# A nanobody against 4a-hydroxytetrahydrobiopterin dehydratase

Our target was 4a-hydroxytetrahydrobiopterin dehydratase from an Armatimonadota bacterium, and the site was a largely helical surface with adjoining loops. Nothing was tested at the bench: every structure and every effect on binding came from a model.

The target sequence: MMTCLSEDEATTRLQGLPGWRICEEGIRKTYAFRSFREAIEFTQAVAEIAEAYKHVPLIEIRRNEVTITFPPQGGCGISDLDIALATHMDLAQE

The starting nanobody, 114 residues long: QVQLQESGGGLVQAGGSLRLSCAASGSSVSNEFMGWYRQAPGKQREFVAISRGDTTTVAGSVKGRFTISRDNAKNTVYLQMNSLEPEDTAVYYCNVFLNLQLYWGQGTQVTVSA

A model of the two together, with the target as the first chain:
């Protein structure tokens, strides 16, 4: 179901996703909101999309910030599903 | 490059139904994530529905009223909207995730009158 990206593919694609970074734990972004309520609403949208993709990230909520991490899994460092979900999550913050 | 064209929007009275279509051309989308978002005047864009293969999910706000489906032979995804309410008034956008990026349609207006 999931396609592993080469190091070059992943680097190129993340240049188009502002704020997403490669780290030891996979790819990660922290979203900031004006209120805790907005952070929770974003998290609910993330959950719905992640379930639809059957690809659930690590989610950390710290007051009005939400950190999303897609760790390596399925033998992949970074996958096409990671990029798909990162893209949708950026849209959900808008 | 894939291109998406929405259709089926329009004016409908509350309680009515509409079926939106999103036809893809330029590439097959049969195994790709396709979905619907909407944006009402003065509001943020909001997730409505997504489908891939046999898996479908709709947003909680439209559960029980909206259904996403697809016809792979026509390279098309549908959004069946039932029991429409004025709050469903928005521009509805289709999207597909393909080649590691999102492609969007131009949107179709749905207006639900009281």
């Amino acid at each position: 179901m999931m396609t592993c990206l080469s190091e070059d593919e992943a680097t190129t694609r993340l240049q188009g996703l502002p704020g997403w970074r490669i780290c030891e734990e996979g790819i990660r972004k922290t979203y900031a909101f004006r209120s805790f309520r907005e952070a929770i609403e974003f998290t609910q949208a993330v959950a719905e999309i992640a379930e639809a993709y059957k690809h659930v990230p690590l989610i950390e909520i710290r007051r009005n910030e939400v950190t999303i991490t897609f760790p390596p899994q399925g033998g992949c460092g970074i996958s096409d599903l990671d990029i798909a979900l990162a893209t949708h999550m950026d849209l959900a913050q808008e | 490059q894939v291109q998406l064209q929405e259709s089926g929007g329009g004016l409908v009275q509350a309680g009515g139904s509409l079926r939106l279509s999103c036809a893809a051309s330029g590439s097959s989308v049969s195994n790709e994530f396709m979905g619907w978002y909407r944006q009402a005047p003065g509001k943020q864009r909001e997730f409505v529905a997504i489908s891939r293969g046999d898996t479908t999910t709709v947003a909680g706000s439209v559960k029980g009223r909206f259904t996403i489906s697809r016809d792979n032979a026509k390279n098309t995804v549908y959004l069946q909207m039932n029991s429409l309410e004025p709050e469903d008034t928005a521009v509805y956008y289709c999207n597909v995730f393909l080649n590691l990026q999102l492609y969007w349609g131009q949107g179709t207006q749905v207006t639900v009158s009281a």

Numbering runs sequentially along each chain, without an antibody scheme. Each step made substitutions in the binder and compared the result with the running best.

## CDR3 and its partners

We begin with L100->N, at a CDR3 leucine that rested against target L5, R13 and D80. For this variant, predicted affinity declined. No reliable pose emerged, but the smaller, polar asparagine probably covered target L5 less well.

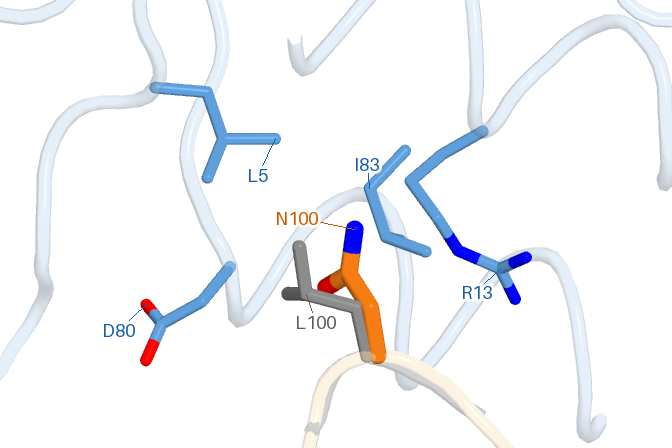
L100->N overlaid on the earlier pose near target L5, R13 and D80, with the old side chain gray, the new one orange and target residues blue. Only one of the repeated predictions is pictured each time, with dashes for its possible hydrogen bonds; the description keeps to bonds found in a majority of the models.

Step two combined I50->M in CDR2 with Q101->W and L102->Y in CDR3. I50 had touched target A52 and Y53, Q101 had grazed target R13, and L102 had met target T87 and H88. Per the model, the trio probably lowered affinity sharply. The binder could not be placed with confidence; the new rings may have crowded the interface.

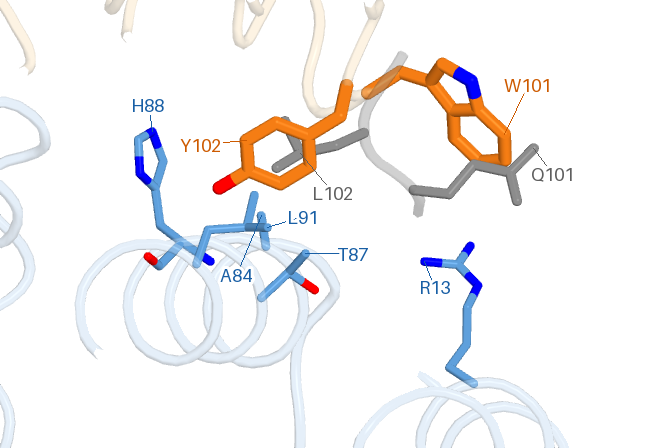
L102->Y and Q101->W beside target R13, T87 and H88.

Next came F33->N, N95->D and F97->K. F33, in CDR1, had lain against target Y53 and L81; in CDR3, N95 had brushed target H88 and F97 had covered target I83 and A84. The predicted interface was much poorer than that of the running best, with no trustworthy pose. Putting polar and charged groups against nonpolar surface was plausibly costly.

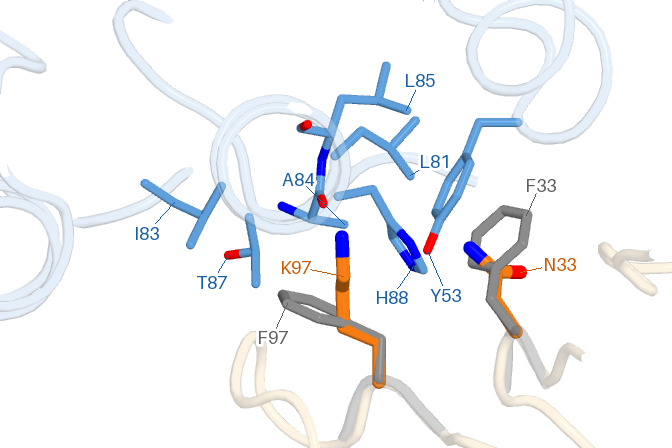
F97->K and F33->N overlaid on the earlier pose near target Y53, L81, I83 and A84.

Step four made F97->Y, L100->Y and L102->H, replacing side chains that met target I83 and A84, target L5, R13 and D80, and target T87 and H88, respectively. Applied to the running best, these strongly disfavored predicted binding. The pose was again uncertain, and added bulk and polarity were both suspects.

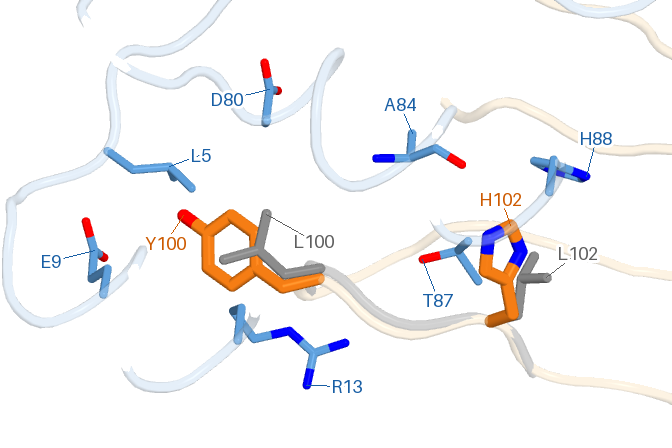
L100->Y and L102->H overlaid on the earlier pose near target R13, D80, T87 and H88.

## CDR2 and its surroundings

Now consider A59->I, at a CDR2 alanine that scarcely reached target E48. Introduced into this binder, it was a predicted improvement, and it was carried forward. I59 settled against target E48, and the binder's framework F47 gained contact with target Y53. The longer side chain probably filled a gap, since even glutamate offers a nonpolar stem to lean on.

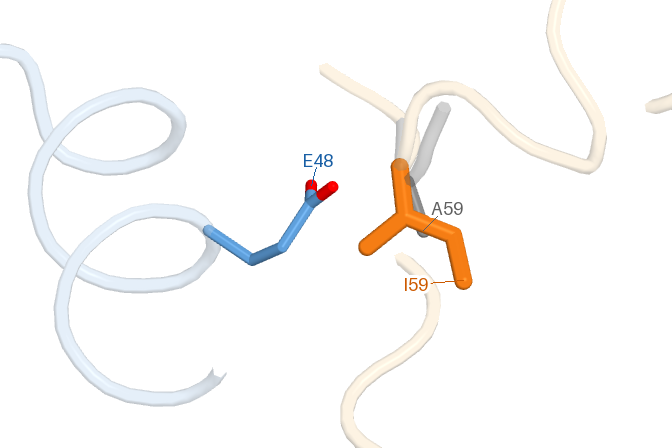
A59->I beside target E48, with the old binder overlaid on the new pose.

Step six brought F33->M, I50->Y and T57->S. F33 had touched target Y53 and L81, I50 target A52 and Y53, and T57 target A52, also hydrogen-bonding to its backbone. With these substitutions, the binder was expected to bind more tightly, and it became the running best. M33 kept the old partners and added target A84, Y50 kept its predecessor's, and S57 stayed in contact without the hydrogen bond. The binder's R52 also gained a salt bridge to target D80. Methionine's flexibility may have helped, but the credit could not be divided.

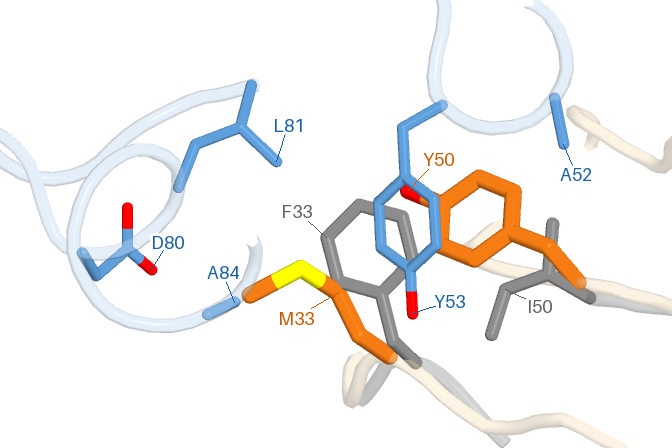
F33->M and I50->Y among target A52, Y53, L81 and A84.

Then came R52->T, at the arginine that paired with target D80 and hydrogen-bonded to the backbone of target M1. For this variant, computed affinity fell steeply, and no dependable pose remained. Short, neutral threonine presumably lacked the reach and charge to replace arginine.

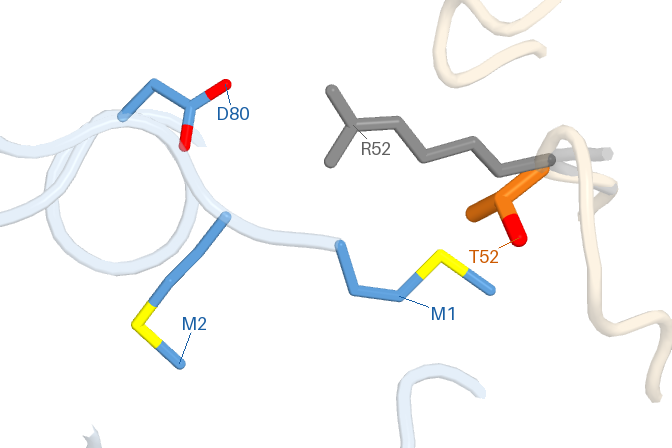
R52->T overlaid on the earlier pose near target M1, M2 and D80.

Y50->I restored the original residue where tyrosine had met target A52 and Y53. Per the model, it probably weakened affinity greatly. I50 now touched target I49, A52 and H88. The binder's M33 traded target L81 for H88, and its F47 lost target A52 and Y53, while its R52 and T55 picked up target Y53 and A52, respectively. This suggested a shifted binder, with isoleucine fitting poorly among its new neighbors.

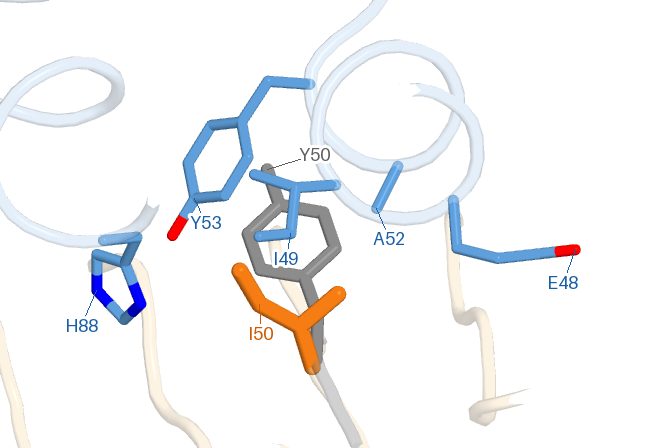
Y50->I near target I49, A52, Y53 and H88, with the old binder overlaid on the new pose.

## Position 97 and the flanking contacts

Step nine was F97->Y alone, adding a hydroxyl to the ring over target I83 and A84. The modelled interface was worse than that of the running best. Y97 kept the same partners, so the contacts did not explain the loss; perhaps the hydroxyl was partly buried without compensation.

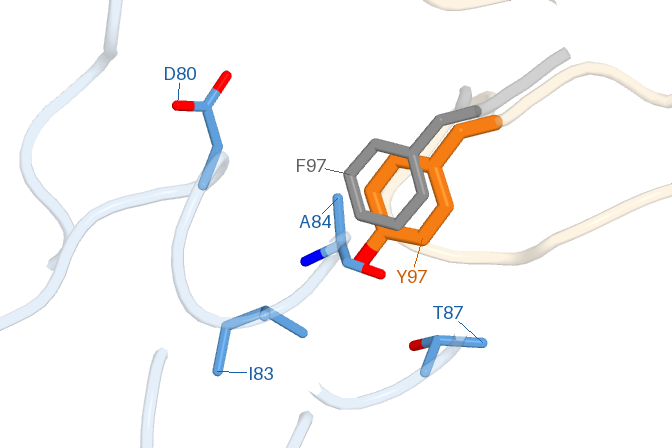
F97->Y beside target I83 and A84.

In CDR2, S57->V, V58->P and I59->A came together. S57 had touched target A52, I59 had touched target E48, and V58 had no lasting partner. Applied to the running best, they heavily disfavored predicted binding, leaving the pose unresolved. Alanine reversed an earlier gain, and proline may have distorted the backbone.

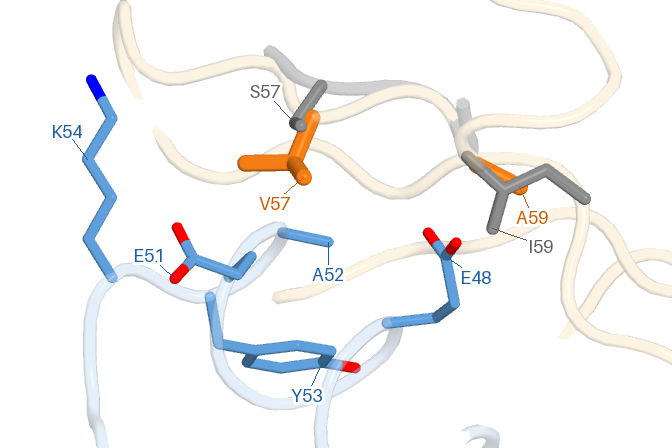
S57->V and I59->A overlaid on the earlier pose near target E48 and A52.

Step eleven joined S57->G, F97->M and L100->Y. S57 had met target A52, F97 target I83 and A84, and L100 target L5, R13 and D80, with a backbone hydrogen bond to that arginine. Introduced into this binder, they were a major predicted setback. G57 only skimmed target A52, and M97 exchanged target I83 for T87. Y100 gained target I83 but lost L5 and the hydrogen bond, while the binder's L102 moved from target H88 to L91. The CDR3 fit had apparently been disturbed.

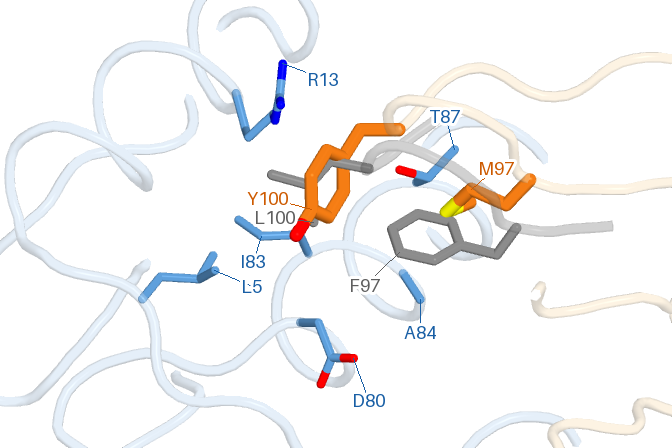
L100->Y and F97->M among target L5, R13, I83, A84 and T87.

F97->E put an acid in place of the ring covering target I83 and A84. With it, the binder was expected to bind less tightly. E97 kept target A84 and hydrogen-bonded to target H88, leaving target I83 to the binder's L100. The new bond probably could not repay the lost nonpolar cover.

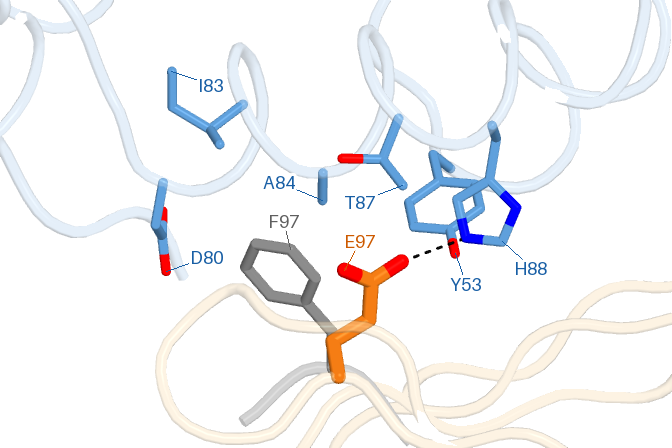
F97->E near target I83, A84 and H88.

Next were Y50->V, I59->F and L102->K. Y50 had touched target A52 and Y53, I59 target E48, and L102 target T87 and H88. For this variant, predicted affinity dropped severely, and no credible pose was found. A charge beside the target's nonpolar L91 may have contributed, though no single substitution could be blamed.

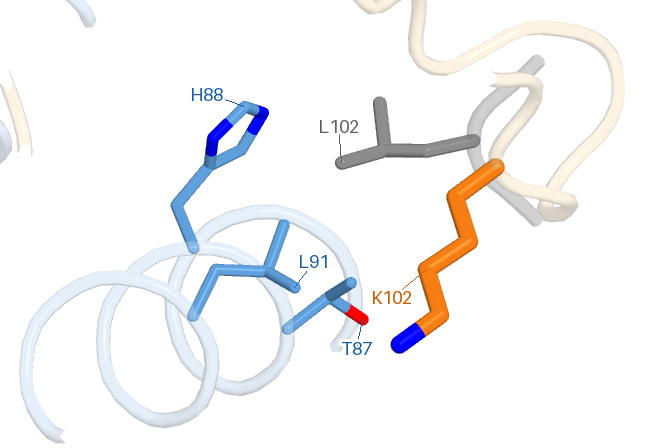
L102->K beside target T87, H88 and L91.

F97->W enlarged the ring on target I83 and A84. Per the model, it probably reduced affinity. W97 kept those partners and reached target T87, but the binder's L100 lost target L5. The larger ring may have gained surface at its neighbor's expense.

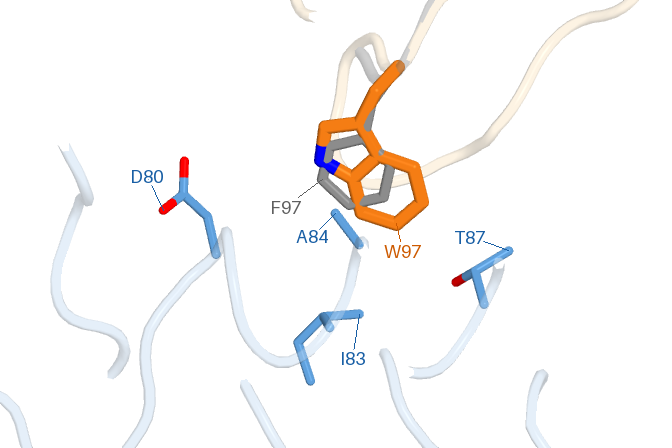
F97->W beside target I83, A84 and T87.

## Position 50 and target Y53

Y50->G removed the side chain lying against target A52 and Y53. The predicted interface was better than that of the running best, and glycine was carried forward. G50 itself made only glancing contact, but the backbone of the binder's M34 now hydrogen-bonded to target Y53. The binder's T55 reached target K54, and its R52 met target L81 while giving up the salt bridge to D80. Clearing this space probably let the surrounding residues settle closer.

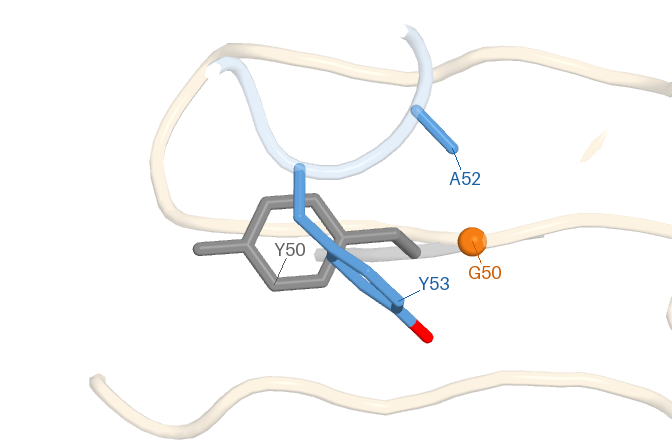
Y50->G beside target A52 and Y53.

G50->R placed a long, charged side chain where glycine had grazed target A52 and Y53. Applied to the running best, it strongly disfavored computed binding. With no convincing pose, we could only infer that arginine crowded the space or buried an unpaired charge.

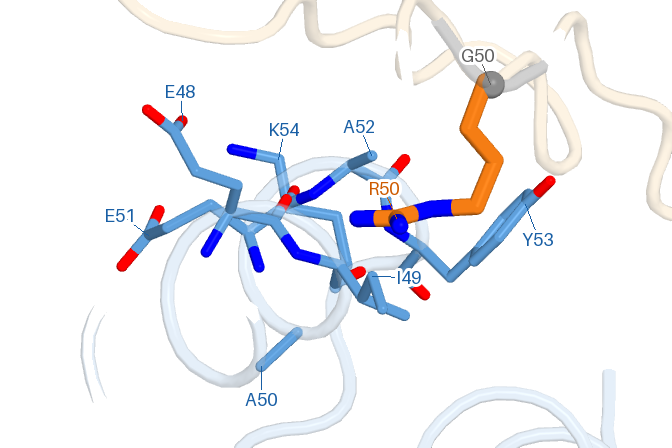
G50->R overlaid on the earlier pose near target I49, A52 and Y53.

Step seventeen combined M33->F, G50->I and F97->W. M33 had touched target Y53, L81 and A84, G50 had skimmed target A52 and Y53, and F97 had covered target I83 and A84. Introduced into this binder, they were a large predicted setback. F33 lost target A84, I50 pressed on target A52, Y53 and H88, and W97 added target T87. The binder's M34 and F47 lost their links to target Y53, and its R52 left target L81. The added bulk probably undid the close fit.

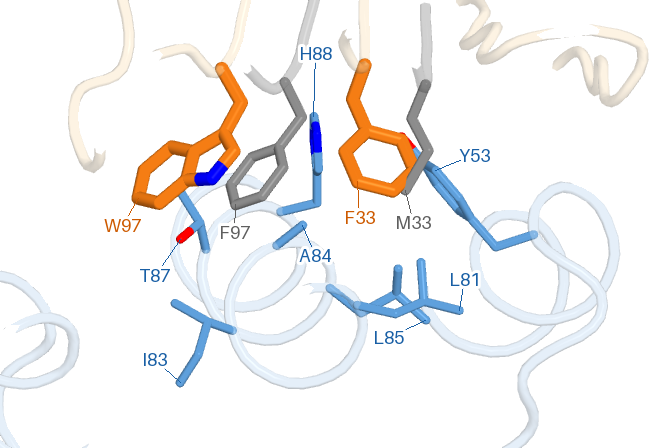
M33->F and F97->W among target Y53, L81, I83, A84 and T87.

## What this target wants

The best design overall came from step fifteen and differed from the start by F33->M, I50->G, T57->S and A59->I. It was predicted to bind far better than the starting nanobody, with a confidently modelled interface.

Its sequence: QVQLQESGGGLVQAGGSLRLSCAASGSSVSNEMMGWYRQAPGKQREFVAGSRGDTTSVIGSVKGRFTISRDNAKNTVYLQMNSLEPEDTAVYYCNVFLNLQLYWGQGTQVTVSA

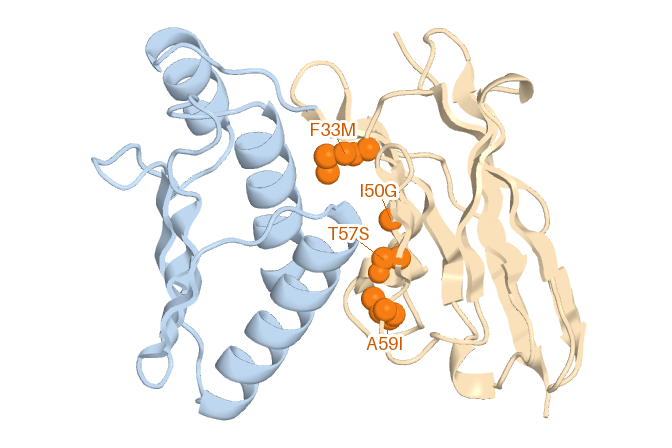
The final complex, with the target pale blue, the binder pale orange and side chains that differ from the start as orange spheres.

The predictions favor nonpolar side chains of the right size in CDR3: phenylalanine at 97 over target I83 and A84, and leucine at 100 against target L5, R13 and D80. They also favor isoleucine at 59 against target E48. Methionine at 33 and leucine at 102 belong to the preferred design, though neither position was tested alone.

Around target Y53, they favor glycine at binder position 50, apparently making room for the binder's M34 backbone and F47. Size was not the whole story, since tyrosine there outperformed isoleucine. Arginine was preferred to threonine at binder position 52, although it ended up on target Y53 and L81 without its salt bridge. The untested framework contacts also carried the modelled interface: binder Y37 on target H88, binder W104 on target L91, and binder Q44 and R45 on target E94.

Finally, the predictions argue against a hydroxyl, an acid or a larger ring at binder position 97, asparagine at 100, and arginine or isoleucine at 50. A new contact was worth having only when the surrounding fit held up.